# Changing a minibinder against HypA, round by round

The target is the bacterial hydrogenase maturation factor HypA.

Target sequence: MHEISLIESVVALVEDERRKQDFSRVRMIRLRLGALGHAEPEALRFCFDAVTRGTIAEGARLDIDIVLGEGWCSSCSRTVPLEERFAACPICGNAPVQMTAGDELRVAEMEVE

Starting binder sequence: QNKYIFIFIDDGIQGIRLSDGREVIIKDPEFEYKLKNGLLSPEEIEEYKKKMREKFEERKKELLQ

Predicted starting complex, target first:
Amino acid sequence: MHEISLIESVVALVEDERRKQDFSRVRMIRLRLGALGHAEPEALRFCFDAVTRGTIAEGARLDIDIVLGEGWCSSCSRTVPLEERFAACPICGNAPVQMTAGDELRVAEMEVE
Amino acid sequence: QNKYIFIFIDDGIQGIRLSDGREVIIKDPEFEYKLKNGLLSPEEIEEYKKKMREKFEERKKELLQ
């Protein structure tokens, strides 16, 4: 269910871009998958094959890049690594650290024709 | 047939590269350096992205007329 909804959002983005750019086929989509998110790469691949059937993205290569967690620590004025959603800053121990990467699925790029 | 690659930077398209070699890619070395080294607050990142998106849309119009 979660992965299906994520892939449906990807396909919606593709269709929105199709209306803007007037392309007819997607050859490749690269996703960035946050390591702190709850989606699994293998489930995403399965959902991608199912959801794209009959669309202009059918048969496209799906590349998935894992993005590690990061957050902004205002006390340190630095982006710091995060291993968990609610971890304190590993440098100064302050919380809250504002998560800035690693919790979302995003389309990084696509190749079209 | 034209073929092209969209390059997204987090929140949208930041570049187009066509198979014939034409491209619009907005690069900002200062932003890239600061981002890589964790020196930008979330607010600063959003301001850079906004500027880059505006430049990209302007240049894309010129390329795709």

Every structure and effect on binding described here is a computed estimate, presumably reasonable but not measured.

## Round 1: F6E+K60R

The binder changes F6E+K60R are disfavored by the calculation. In the binder's first strand, F6 rests against target Q21, F23, M110 and V112 and pairs its backbone with M110, while K60, in the second helix, only grazes target Q21. The variant cannot be placed reliably. A charge in that largely nonpolar patch is the likelier cause, although neither change is tested alone.

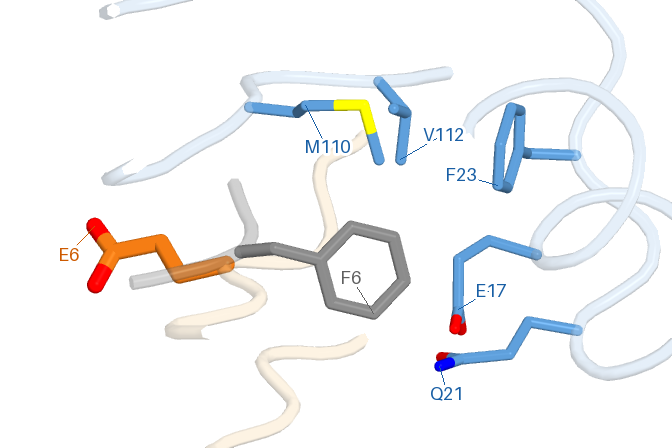
F6E, with the old side chain in gray, the new one in orange, and target E17, Q21, F23, M110 and V112 in blue. These views use one predicted model apiece and draw its polar contacts as dashes; the text follows the consensus of the predictions, so the two can differ.

## Round 2: F8Y

F8Y leaves predicted binding about the same and is not kept. Binder F8, also in the first strand, lies against target L13 and V107 through M110, with a backbone hydrogen bond to A108. Tyrosine only brushes target A108 and E109, so the contacts do not explain the even result.

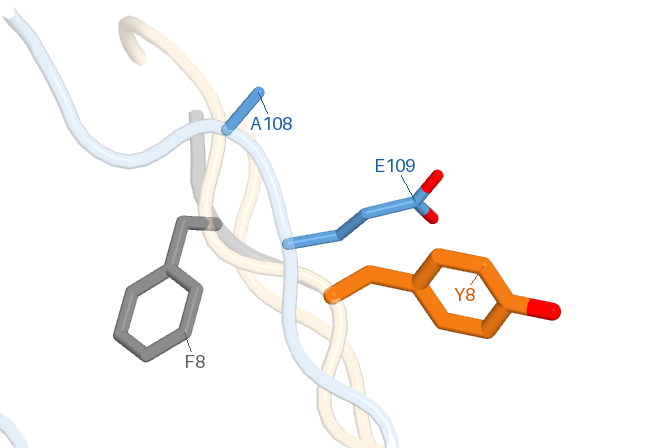
F8Y near target A108 and E109, with the old binder laid onto the new pose.

## Round 3: I5L

I5L comes out level in the prediction, and the parent sequence stays. Binder I5, in the first strand, has only marginal contact with target E109 and M110. The leucine variant's placement is uncertain, so this is weak evidence that the two are interchangeable.

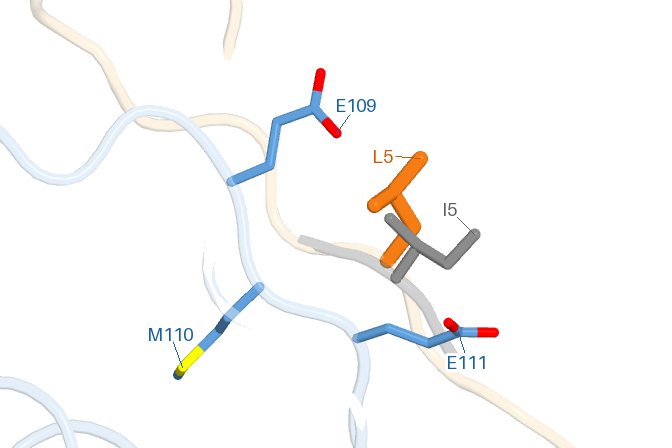
I5L beside target E109, M110 and E111.

## Round 4: D10N

D10N is predicted to strengthen binding greatly and enters the parent sequence. This binder loop residue only skims target R106, before and after.

The differences lie elsewhere. Binder R17 and R53 gain salt bridges to target E109 and E17 respectively, and binder E57 gains a hydrogen bond to target Q21. Binder G38 loses its backbone bond to target T79, and binder S41 and P42 leave target W72. Removing a negative charge may help the binder settle differently against an acidic surface.

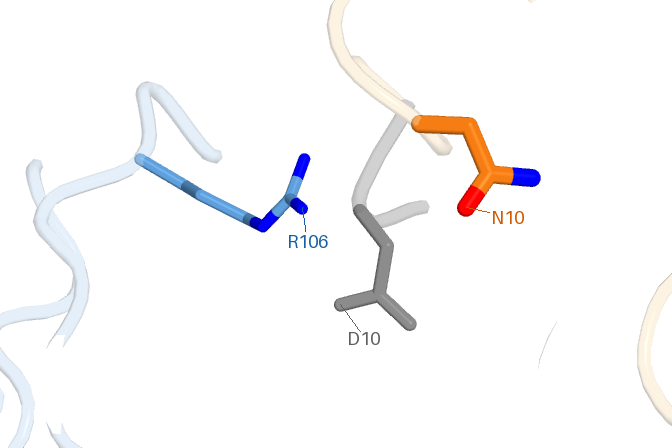
D10N next to target R106.

## Round 5: I5Y+K36R

I5Y+K36R comes out far behind in the prediction. In the parent sequence, I5 now sits against target E109 and E111, while K36, in the binder's first helix, has no lasting contact. The variant finds no dependable binding position. Tyrosine may crowd the paired strands, but K36R cannot be ruled out.

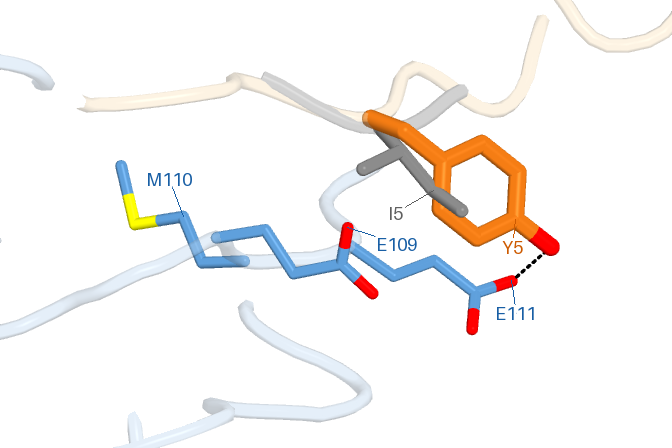
I5Y with target E109, M110 and E111.

## Round 6: K3R

K3R is favored by the calculation and is carried forward. In this binder loop, both lysine and arginine lie against target R27, despite the shared positive charge. Arginine adds a salt bridge to target E113, which its longer reach plausibly allows and which may offset the repulsion.

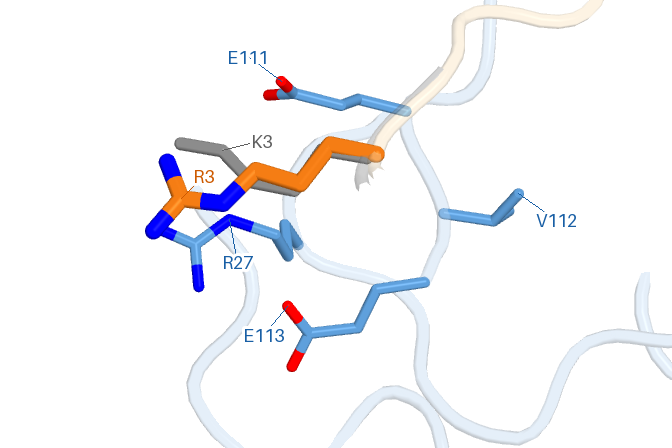
K3R among target R27, E111, V112 and E113.

## Round 7: I5M+I13H

The calculation strongly disfavors I5M+I13H. Binder I5 contacts target E109 and E111, and binder I13, in the second strand, leans on target E17. With both replaced, no trustworthy complex emerges. Isoleucine's branched shape suits strands, so either loss could matter.

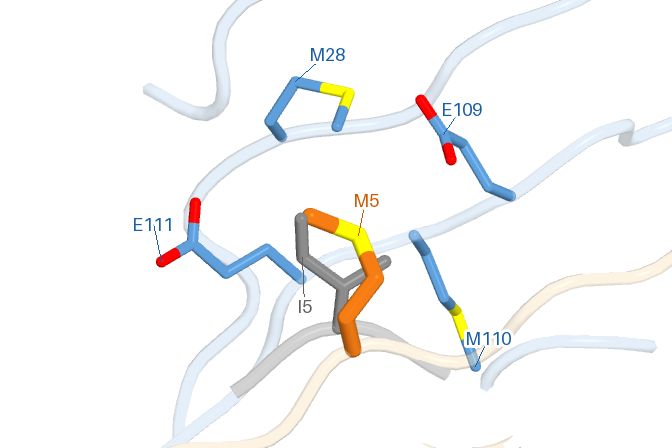
I5M near target M28, E109, M110 and E111.

## Round 8: F8I+D11Y

F8I+D11Y is predicted to weaken binding greatly. The binder shifts, and its I8 keeps most of the phenylalanine's contacts, losing target M110 but adding a backbone hydrogen bond to target R106. In the binder loop, D11 has a salt bridge to that arginine, whereas Y11 holds no stable contact. Losing either the ring or the bridge could be responsible.

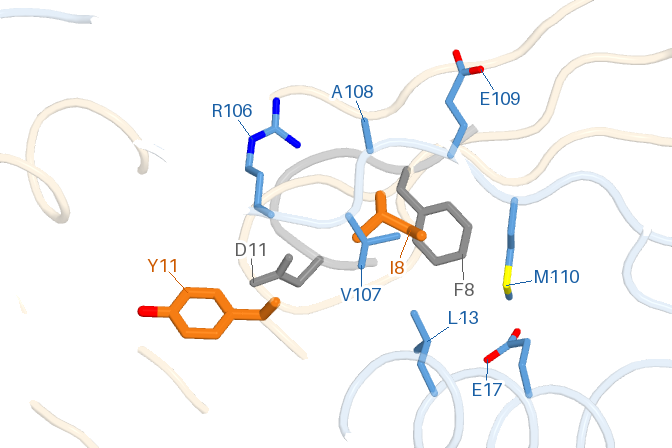
F8I+D11Y with target L13, E17 and R106 through M110.

## Round 9: F8L

On its own, F8L falls far behind in the prediction. Leucine retains only target A108, including the backbone bond. The binder moves, and its I13, R17 and E57 lose their contacts with target E17, E109 and Q21 respectively. Since tyrosine is tolerated here and both aliphatic variants fare badly, a flat aromatic ring seems important for seating the binder.

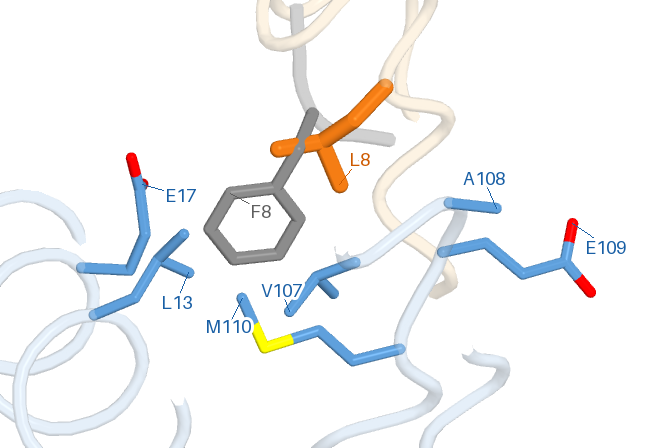
F8L with target L13, E17 and V107 through M110.

## Round 10: R17L+F56W

R17L+F56W is heavily disfavored by the calculation. Binder R17, in the second strand, forms a salt bridge with target E109, while binder F56, in the second helix, just reaches target Q21. The variant's placement is unresolved. Leucine cannot make the bridge and tryptophan may be too bulky, but their effects cannot be separated.

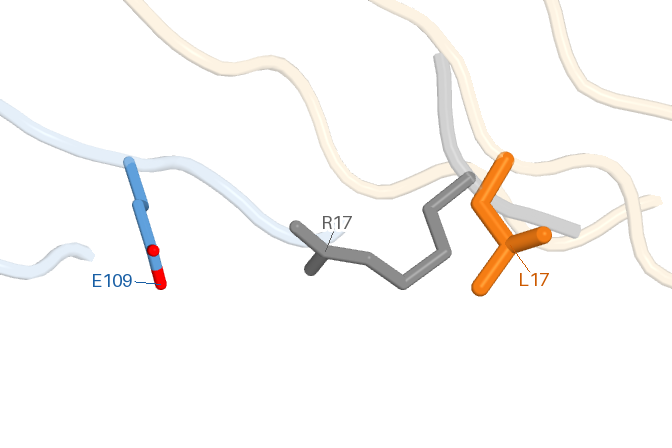
R17L beside target E109.

## Round 11: F56L

F56L is predicted to weaken binding. Leucine gives up the light contact with target Q21. Although binder F6 gains contact with target M110, binder R53 loses its bridge to target E17, and binder E57 and K60 lose their hydrogen bonds to target Q21. The ring may help position the helix, showing how a residue with little direct contact can still matter.

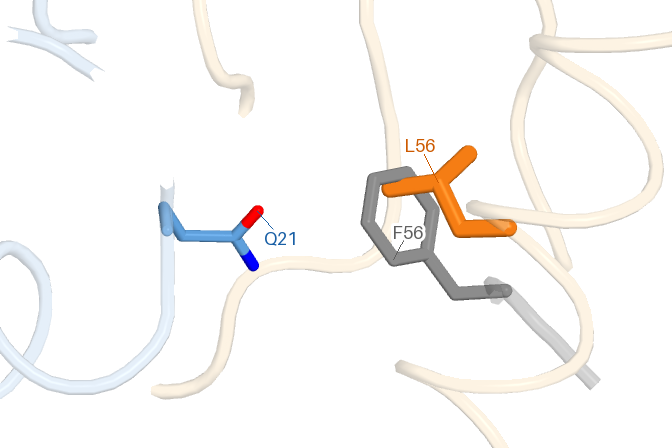
F56L near target Q21.

## Round 12: E57Q

E57Q makes little difference to the prediction and is not adopted. At this position in the binder's second helix, glutamate and glutamine both hydrogen-bond to target Q21, which suggests that the charge is dispensable.

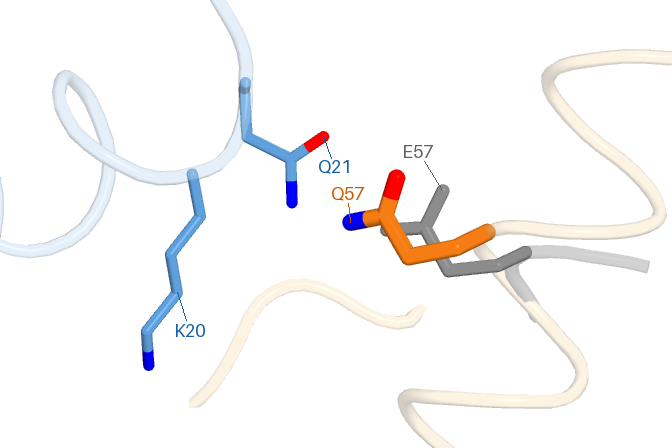
E57Q with target K20 and Q21.

## Round 13: I13F

With I13F, the design comes out far behind in the prediction. Binder I13 rests on target E17, whereas the phenylalanine variant has no reliable fit to the target. Both side chains are nonpolar, so size or shape is the probable problem.

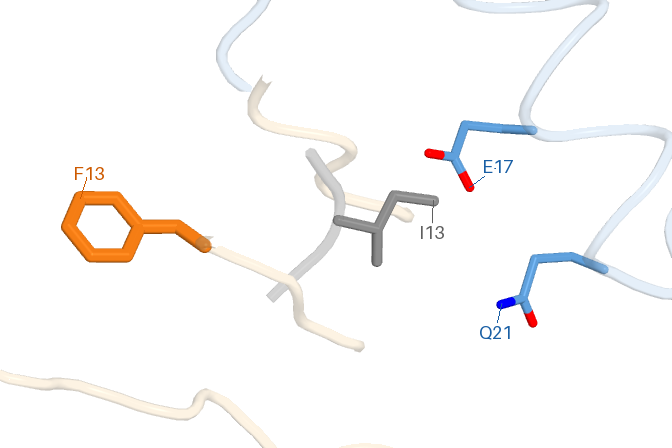
I13F near target E17 and Q21, with the variant laid onto the earlier design's pose.

## Round 14: R17P

The calculation sharply disfavors R17P. The change removes the binder's salt bridge to target E109, and no convincing complex is found. Proline also lacks a backbone NH and fits strands poorly, so damage to the binder's own sheet may matter as much as the lost charge.

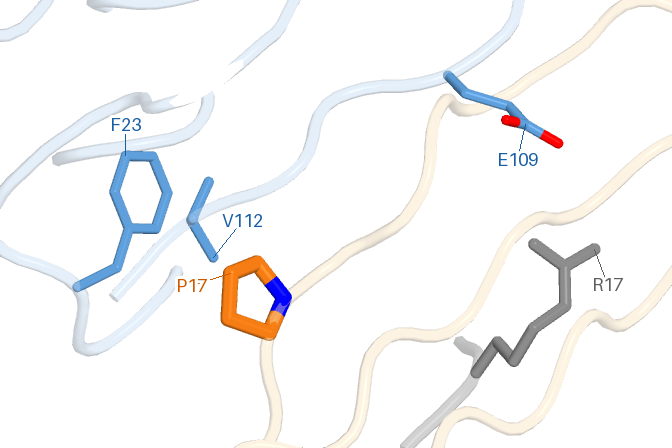
R17P near target F23, E109 and V112, with the variant laid onto the earlier design's pose.

## Round 15: E57N

E57N is neither favored nor disfavored by the calculation, so the parent sequence keeps E57. The shorter asparagine loses the hydrogen bond to target Q21 and only grazes it. That bond apparently contributes little.

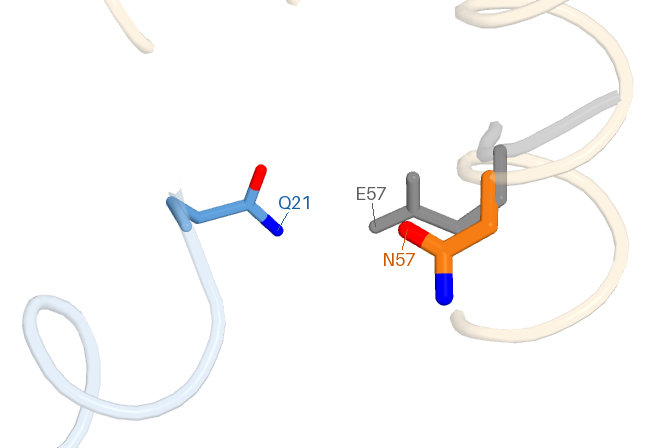
E57N beside target Q21.

## Round 16: D11N+F56Y

D11N+F56Y comes out ahead in the prediction, and both changes join the parent sequence. Binder N11 gives up the salt bridge to target R106 but stays against it, adding contact with target L13 and a hydrogen bond to the backbone of target V107. Binder Y56 turns a glancing contact with target Q21 into packing and a hydrogen bond.

Elsewhere, binder F6 gains contact with target E17 and M110, while binder I13, R17 and E57 lose their links to target E17, E109 and Q21 respectively. Either new hydrogen bond could explain the gain, and neither change is isolated.

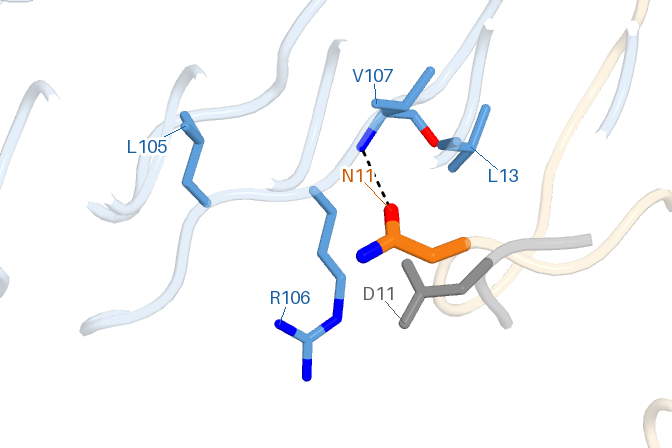
D11N among target L13, L105, R106 and V107.

## Round 17: Y4L+N11F

Y4L+N11F is predicted to weaken binding by a wide margin. In the binder's first strand, L4 preserves tyrosine's packing and backbone bond with target V112, but binder F11 loses the hold on target L13, R106 and V107. Binder I13 and R17 regain their earlier contacts, while binder F6 and Y56 stop packing against target E17 and Q21 respectively. The contacts point toward N11F, though Y4L may contribute.

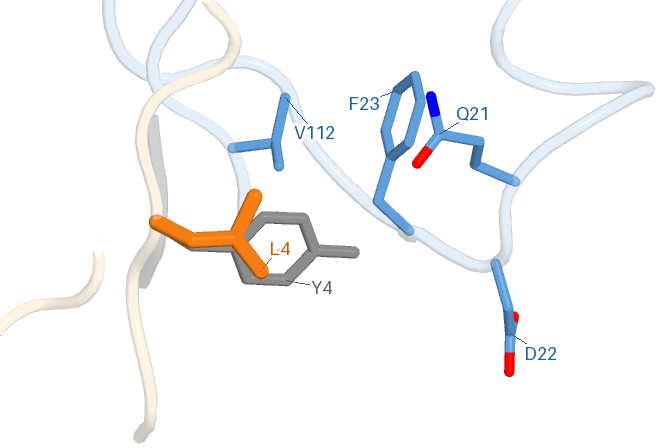
Y4L with target Q21, D22, F23 and V112.

## Round 18: R53L

R53L is strongly disfavored by the calculation. From the binder's second helix, R53 forms a salt bridge with target E17 and lies along target K20 despite their like charges. The leucine variant cannot be positioned with confidence, suggesting that a nonpolar side chain is no substitute for the charge pair.

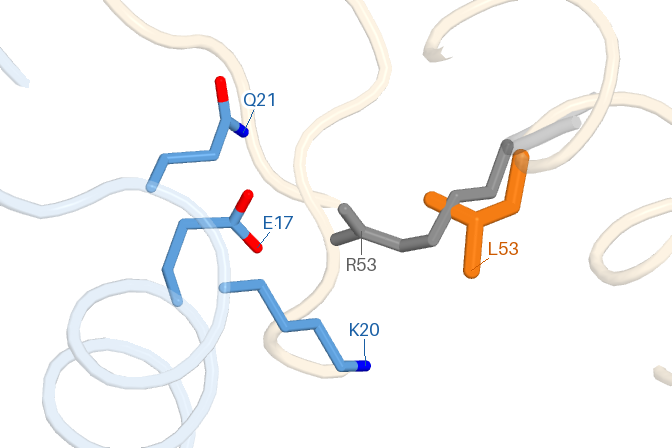
R53L near target E17, K20 and Q21, with the variant laid onto the earlier design's pose.

## The resulting design

The best design is the parent sequence from round 16, carrying K3R+D10N+D11N+F56Y. It comes out far ahead of the start in the prediction, with a confidently modelled interface.

Final binder sequence: QNRYIFIFINNGIQGIRLSDGREVIIKDPEFEYKLKNGLLSPEEIEEYKKKMREKYEERKKELLQ

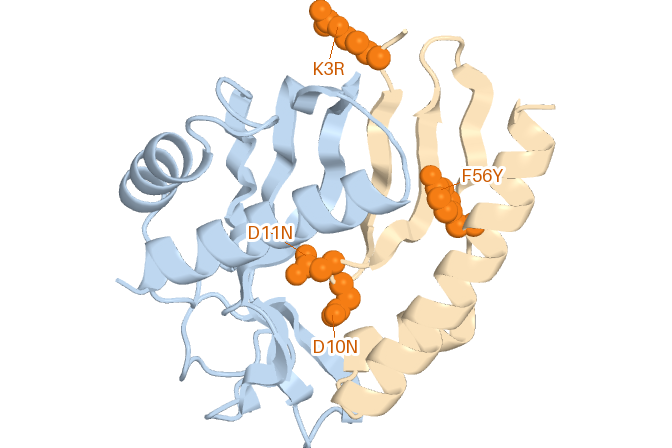
The final complex, with the target in pale blue, the binder in pale orange, and side chains that differ from the start as orange spheres.

## What HypA wants from a binder

The predictions favor a binder strand whose Y4, F6 and F8 pair through their backbones with target V112, M110 and A108 respectively. Aromatic rings at binder positions 6 and 8 cover the nonpolar surface around target L13, F23 and M110, while binder I5 lies against target E109 and E111.

Around that strand, they favor polar side chains. In the binder's loops, asparagine at position 10 gives the largest predicted gain, and N11 reaches the backbone of target V107. Arginine is preferred to lysine at binder position 3, although its bridge to target E113 is absent from the final model. The binder's second helix does best with R53 facing target E17 and a ring at position 56, where tyrosine joins binder K60 in hydrogen-bonding to target Q21. Binder position 57 tolerates either amide.

The predictions argue against leucine at binder positions 8, 53 or 56, phenylalanine at 13 and proline at 17. A negative charge at binder position 6 and aromatic rings at 5 or 11 also look unfavorable, though that evidence comes only from paired changes.